Student: The target is a Rieske domain-containing protein from Bacteroidota: MNMSNNTRITRSYFIFCIILCVLPIHSCDKNENPVPVTSIQVTIFDIESDPRYQDLRVEGGAALLQRPSDCLGYKCNGIVIYRLKREYSYDDFRAFDVTCTHEANTCAMQLEQGFGDLLTCPCCGSVFTMQYGYMMQGPAKYPLREYVCTYDNGNLRIEN

The starting minibinder is: MKYKMKNKVSLEKGIKFLEDFAKEYDAEISGQQPKVVIGNIEKDGSLIYVLIVHDDDIVEKMNFSFKDKKDEKEIKELVKKLAKKYGIEVEEIN

Predicted complex (target, then binder):
Amino acid sequence: MNMSNNTRITRSYFIFCIILCVLPIHSCDKNENPVPVTSIQVTIFDIESDPRYQDLRVEGGAALLQRPSDCLGYKCNGIVIYRLKREYSYDDFRAFDVTCTHEANTCAMQLEQGFGDLLTCPCCGSVFTMQYGYMMQGPAKYPLREYVCTYDNGNLRIEN
Amino acid sequence: MKYKMKNKVSLEKGIKFLEDFAKEYDAEISGQQPKVVIGNIEKDGSLIYVLIVHDDDIVEKMNFSFKDKKDEKEIKELVKKLAKKYGIEVEEIN
């Protein structure tokens, strides 16, 4: 007379377990930026005094590193350095690959004239903010590829 | 123009602020990402990008990007008006 109650409990537990197992798996494995990580190791000395980087001396300033001989970033498209804040702390700056995350095989992005925080893709029209590398306007669906950018005593070290 | 929040502002309130801001330009909110809400406003040849930065559903700062100096004055006046409406206190930063 207690077997039917035990059977009902067992079936409910089994159904509950199946539902729980399906949902978490799909959430955990779907986070891959289409712009590959590239090998980068760059040190920029004396950024506060070097005239090549004068735009980086203010919050919201940016510098493109796109010399062909340097071949930085994916397909040598270059990187951008952005001054997020001016506190002279290790995390004052951010560095991003300028390769568009929608057109990763073909397009380097450009600094948007008159909009100091933005990169735009000339091929697809995607717009990104350099503050966090997030897309502001599609069709791109992934943030910019970011490199570790460490400020130490006037020097920047940029690495993957 | 960049604004830092001086009081605690919920993300819901920040979104309502941005919705009202966009309505003054006959525009709507363009999108949301994990840490940002985006307004993409185009009216009469003016381009205004608004970025609301948040963490843990609390607004940390708001950024306004624009080209035309006439837009700067209009934006500051609208921000002042809407901040008062929603009880939001801001400080303009570099």

Tutor: All structures and changes in binding discussed here are judged by a computer model, with nothing measured at the bench.

Student: What does N63R do to the binder?

Tutor: It is predicted to be damaging. Neither the start nor this variant, with its longer, charged side chain on strand 5, docks convincingly, so contacts cannot explain why.

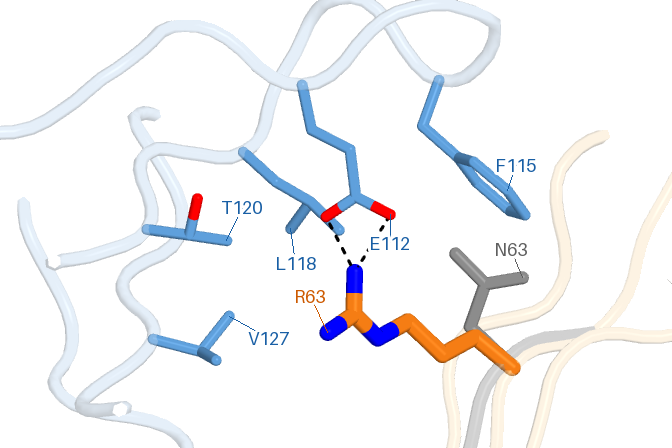
N63R near target E112, F115 and L118, with old side chains gray, new ones orange and target residues blue. Dashes in these pictures mark polar contacts in a single prediction; the description keeps to bonds found in a majority of the models.

Student: And L47R+Y49W+F66W?

Tutor: By the model, this is less likely to bind. Strand 4 gains a charge and two aromatic rings grow, but no reliable pose emerges.

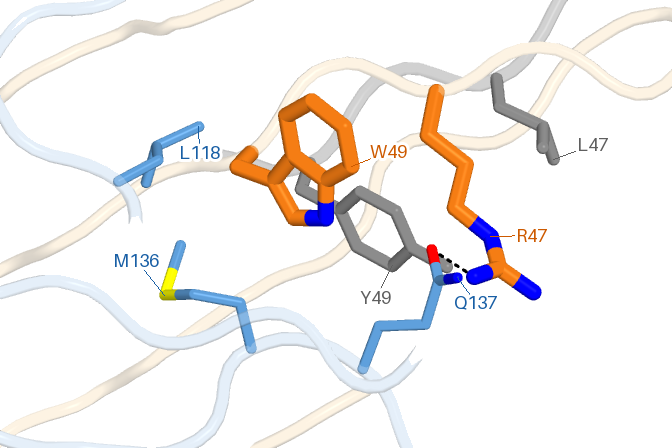
Y49W and L47R near target L118, M136 and Q137.

Student: How about K35M+L47Q+F66L?

Tutor: Predicted binding is worse. Two loop positions become aliphatic and one on strand 4 turns polar, with the docking still uncertain.

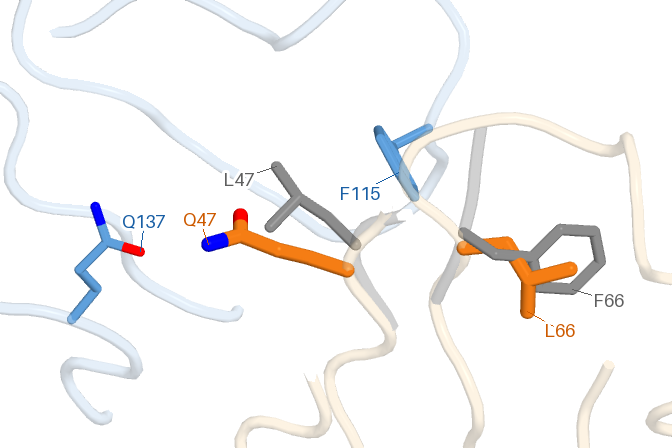
F66L and L47Q near target F115 and Q137.

Student: What happens with V36I+E60F?

Tutor: The pair is predicted to be damaging. It adds hydrophobic bulk to strands 3 and 5 without settling the binder on the target.

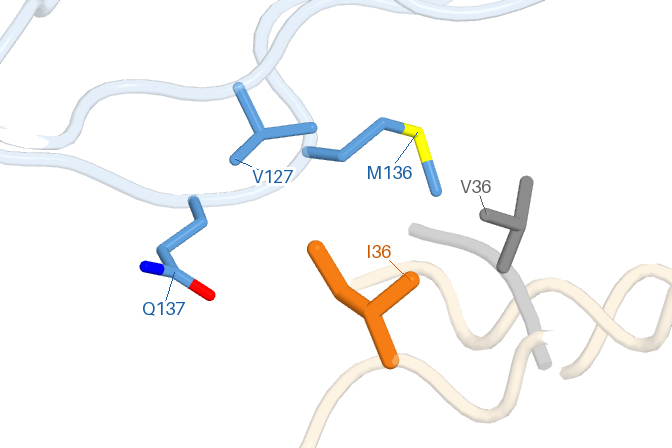
V36I near target V127, M136 and Q137.

Student: And V36I+F66I?

Tutor: This is also predicted to bind worse, again with no trustworthy pose. V36I has not been tried alone, so we cannot single it out.

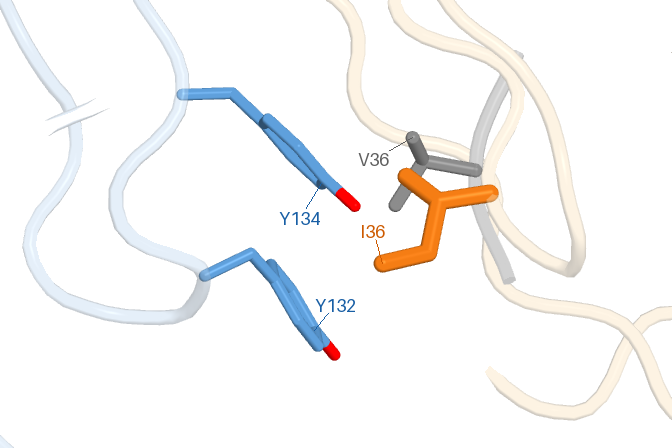
V36I near target Y132 and Y134.

Student: What about L51E?

Tutor: The model finds binding less likely. An acid replaces a hydrophobic side chain on strand 4, but there are no dependable contacts to compare. The start remains the baseline.

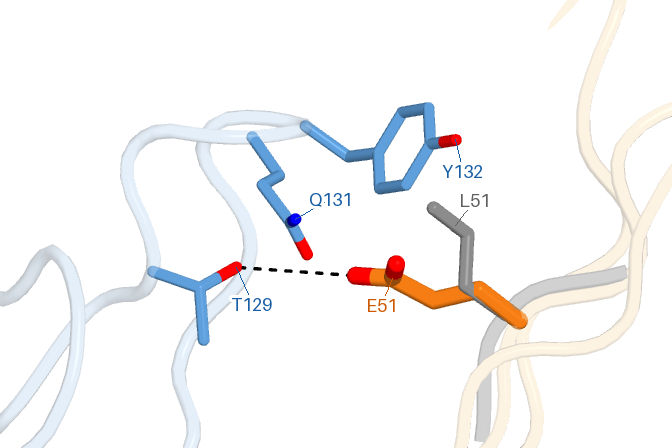
L51E near target T129, Q131 and Y132.

Student: What does K4R+D68N do?

Tutor: It is predicted to be advantageous and becomes the baseline. A confident pose appears, with binder R4 on strand 1 forming a salt bridge to target E59. Arginine's broad guanidinium group suits a carboxylate and may help anchor the binder. N68, in a loop, makes no lasting contact, but it removes a charge and could contribute too.

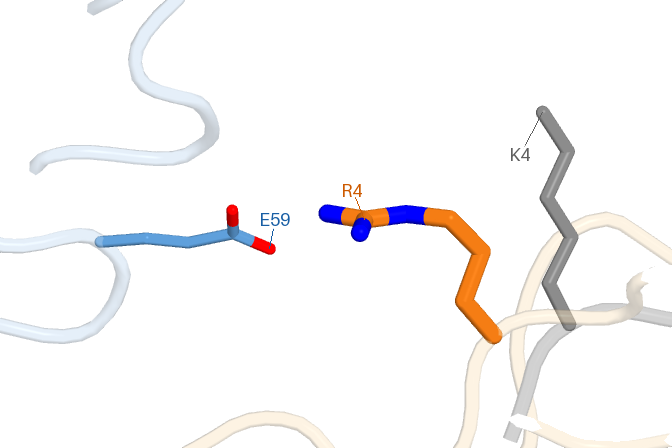
K4R with target E59.

Student: How does N40T+F66Y compare?

Tutor: It is predicted to be tolerated, with little change, so the baseline stays. Old and new residues only graze the target: position 40 at M136, now also Q137, and position 66 at G114 and F115. Elsewhere, binder N63 switches its hydrogen bond from target Q131 to D117, and binder V53 loses its packing against target Y132.

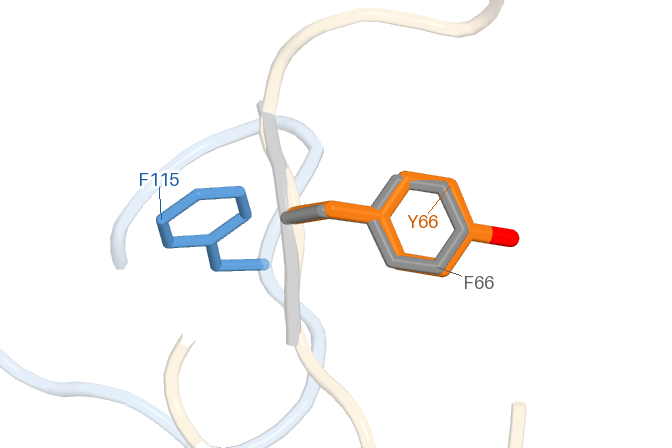
F66Y with target F115.

Student: And D57E?

Tutor: Predicted binding is far worse, and the pose becomes unreliable. Binder D57 sits in a loop without steady target contact, so the interface offers no explanation. Perhaps the shorter acid helps shape that loop.

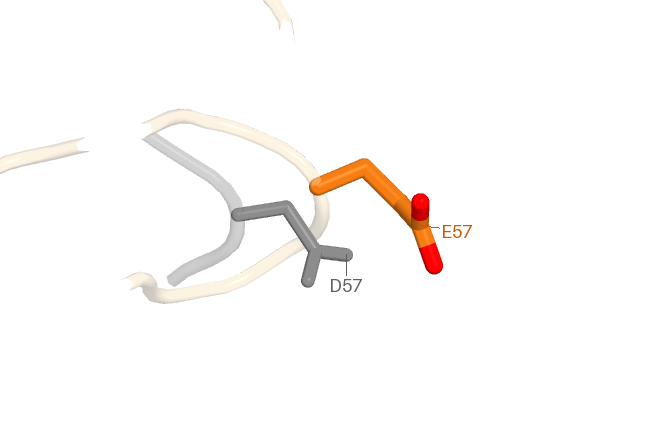
D57E, with no target residue close enough to draw.

Student: What about K2R+Q33E+E72K?

Tutor: This variant is more likely to bind, by the model, and is the new baseline. Binder K2 only brushes target E59, G60, Y82, D117 and Q131, whereas R2 lies against G60 and forms a salt bridge with D117. Binder E33 rests on target Y134 as Q33 does, and helix position 72 stays clear of the interface. R2 is the plausible contributor, though it is not isolated. The N63 and V53 changes recur, but earlier they came with no gain.

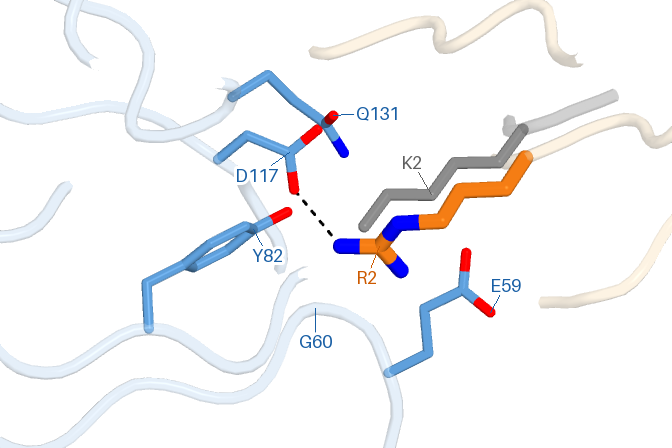
K2R with target E59, G60, Y82, D117 and Q131.

Student: What comes of P34L+Y49N+N94Y?

Tutor: It is predicted to be very damaging, leaving no credible pose. In the baseline, binder Y49 covers target L118, V127 and M136 and hydrogen-bonds to Q137. Asparagine is probably too small and polar for that hydrophobic patch. Yet binder P34 also packs against target Y134, and N94 grazes target E59, so the cause may be shared.

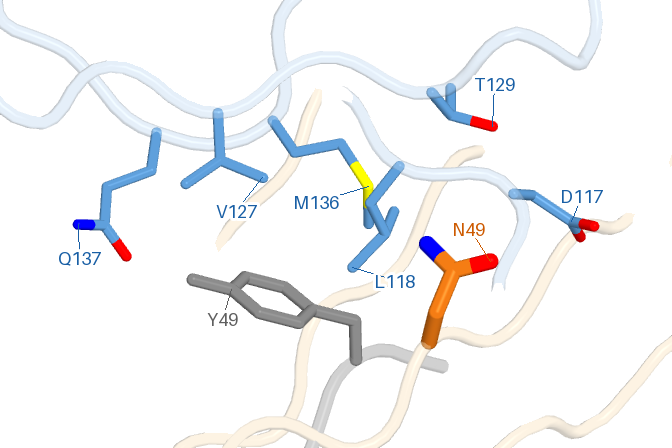
Y49N near target L118, V127, M136 and Q137.

Student: And G39L?

Tutor: The model predicts better binding, and the mutation is carried forward. Neither residue holds a target contact, so any reason is a guess. Leucine favors a strand more than glycine does and may steady strand 3.

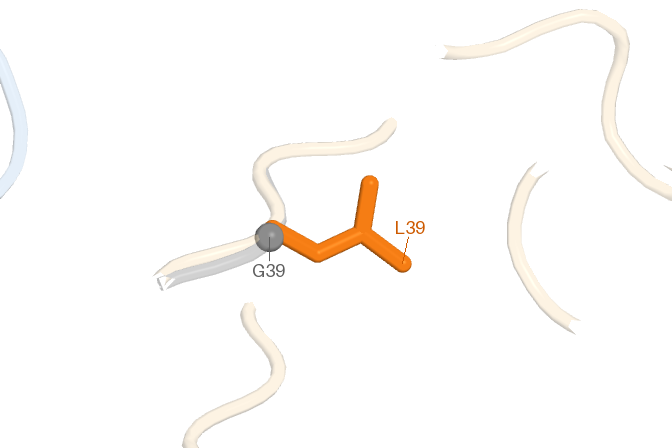
G39L, with no target residue close enough to draw.

Student: How does R2P+E33D+Y49W fare?

Tutor: It is much less likely to bind, by the model. Proline gives up R2's contacts with target G60 and D117. Binder D33 still meets target Y134, but neighboring P34 loses its packing there and K35 its backbone hydrogen bond. Binder V53 also leaves target Q131. W49 keeps most of tyrosine's contacts, including the hydrogen bond to target Q137, though not F115. The lost salt bridge is one suspect among several.

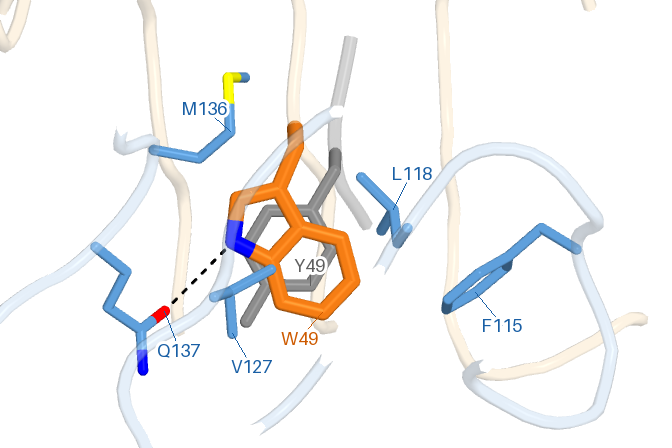
Y49W with target F115, L118, V127, M136 and Q137.

Student: What about V36A+E60R+F66L?

Tutor: Predicted binding is much worse, and the pose shifts. Binder V36 packs against target Y134, while the smaller A36 meets Y132 instead. R60 loses E60's faint touch on Y132, and L66 packs onto target F115. Binder R2 and I38 find new contacts, but the R4 salt bridge to target E59 goes, along with P34 and K35 packing on the target tyrosines. Shrinking position 36 may unseat this region, though no mutation is isolated.

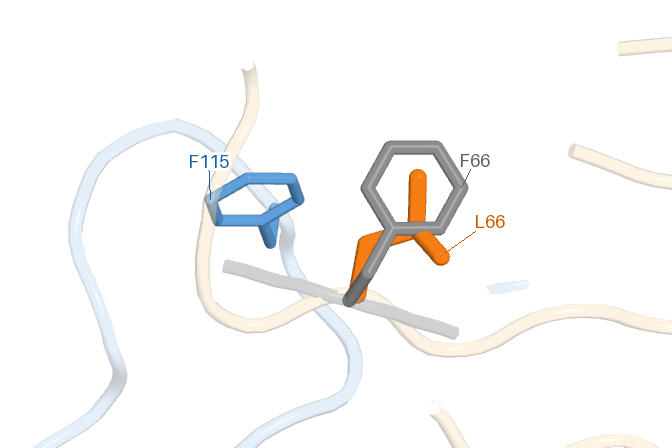
F66L with target F115.

Student: And L51I+N63S?

Tutor: This pair is predicted to be advantageous and becomes the baseline. Binder I51 keeps leucine's packing on target T129 and M136 but releases Q131. S63 hydrogen-bonds to that Q131, whereas N63 bonds to and packs against D117. Binder I93 also gains packing on target E59. A strand-favoring isoleucine and a compact serine may fit together better, but their effects cannot be separated.

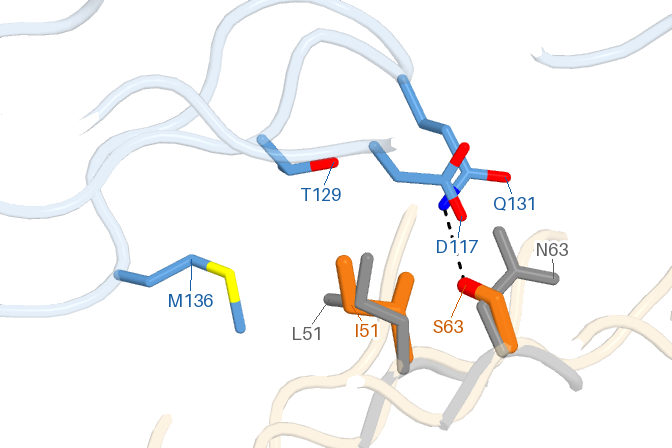
L51I and N63S with target D117, T129, Q131 and M136.

Student: What does L47R+Y49R do?

Tutor: It is predicted to bind far worse. Where binder L47 only skims target F115, R47 packs against it and forms a salt bridge with E112. But R49 retains only target F115 and L118, losing tyrosine's contacts with V127, M136 and Q137, and binder S65 leaves L118. The new salt bridge apparently cannot offset trading a ring for a charge on a hydrophobic patch.

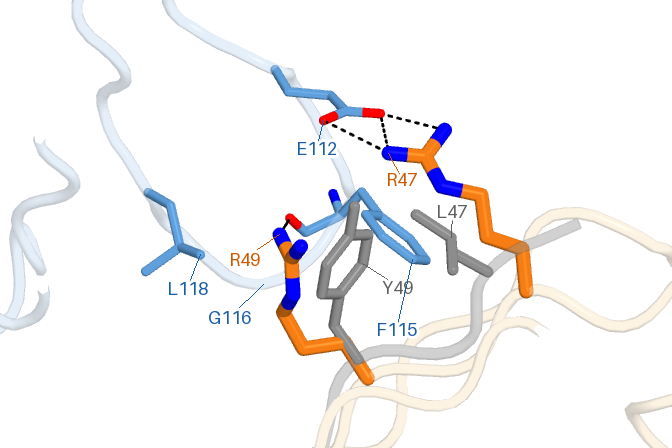
Y49R and L47R with target E112, F115, G116 and L118.

Student: Which design is best overall?

Tutor: The baseline carrying K2R+K4R+Q33E+G39L+L51I+N63S+D68N+E72K, which has a confident interface and is predicted to bind far better than the start: MRYRMKNKVSLEKGIKFLEDFAKEYDAEISGQEPKVVILNIEKDGSLIYVIIVHDDDIVEKMSFSFKNKKDKKEIKELVKKLAKKYGIEVEEIN

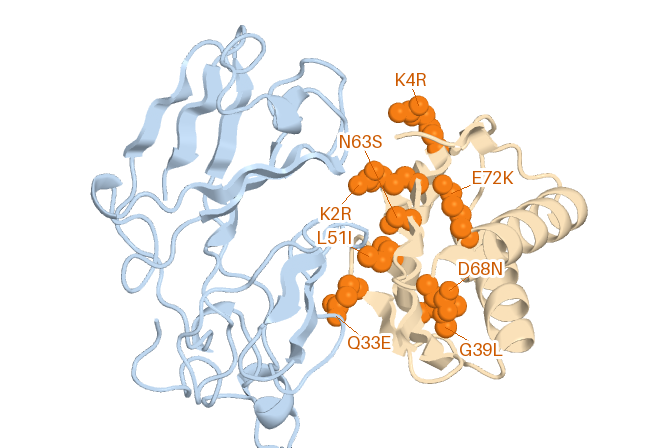
The final complex, with the target pale blue, the binder pale orange and the side chains that differ from the start as orange spheres.

Student: So what does this target want from a binder?

Tutor: The predictions favor a hydrophobic center bordered by charge pairs. Binder Y49 covers target F115, L118, V127 and M136 and hydrogen-bonds to Q137, with I38 and I51 adding nonpolar packing on M136. Binder residues 33 to 36 wrap target Y134, helped by P34, V36 and the backbone of K35.

Around that center, the model favors basic side chains facing the target's acids: binder R2 with D117, R4 and K61 with E59, and K67 with E112. Small polar residues add hydrogen bonds, binder S63 to target Q131 and N40 to the backbone of M136. Away from the target, it prefers leucine to glycine at binder position 39 and aspartate to glutamate at 57.

The predictions argue against replacing Y49, putting proline at position 2, or disturbing P34 and V36, although each of those warnings comes from mutations made in combination.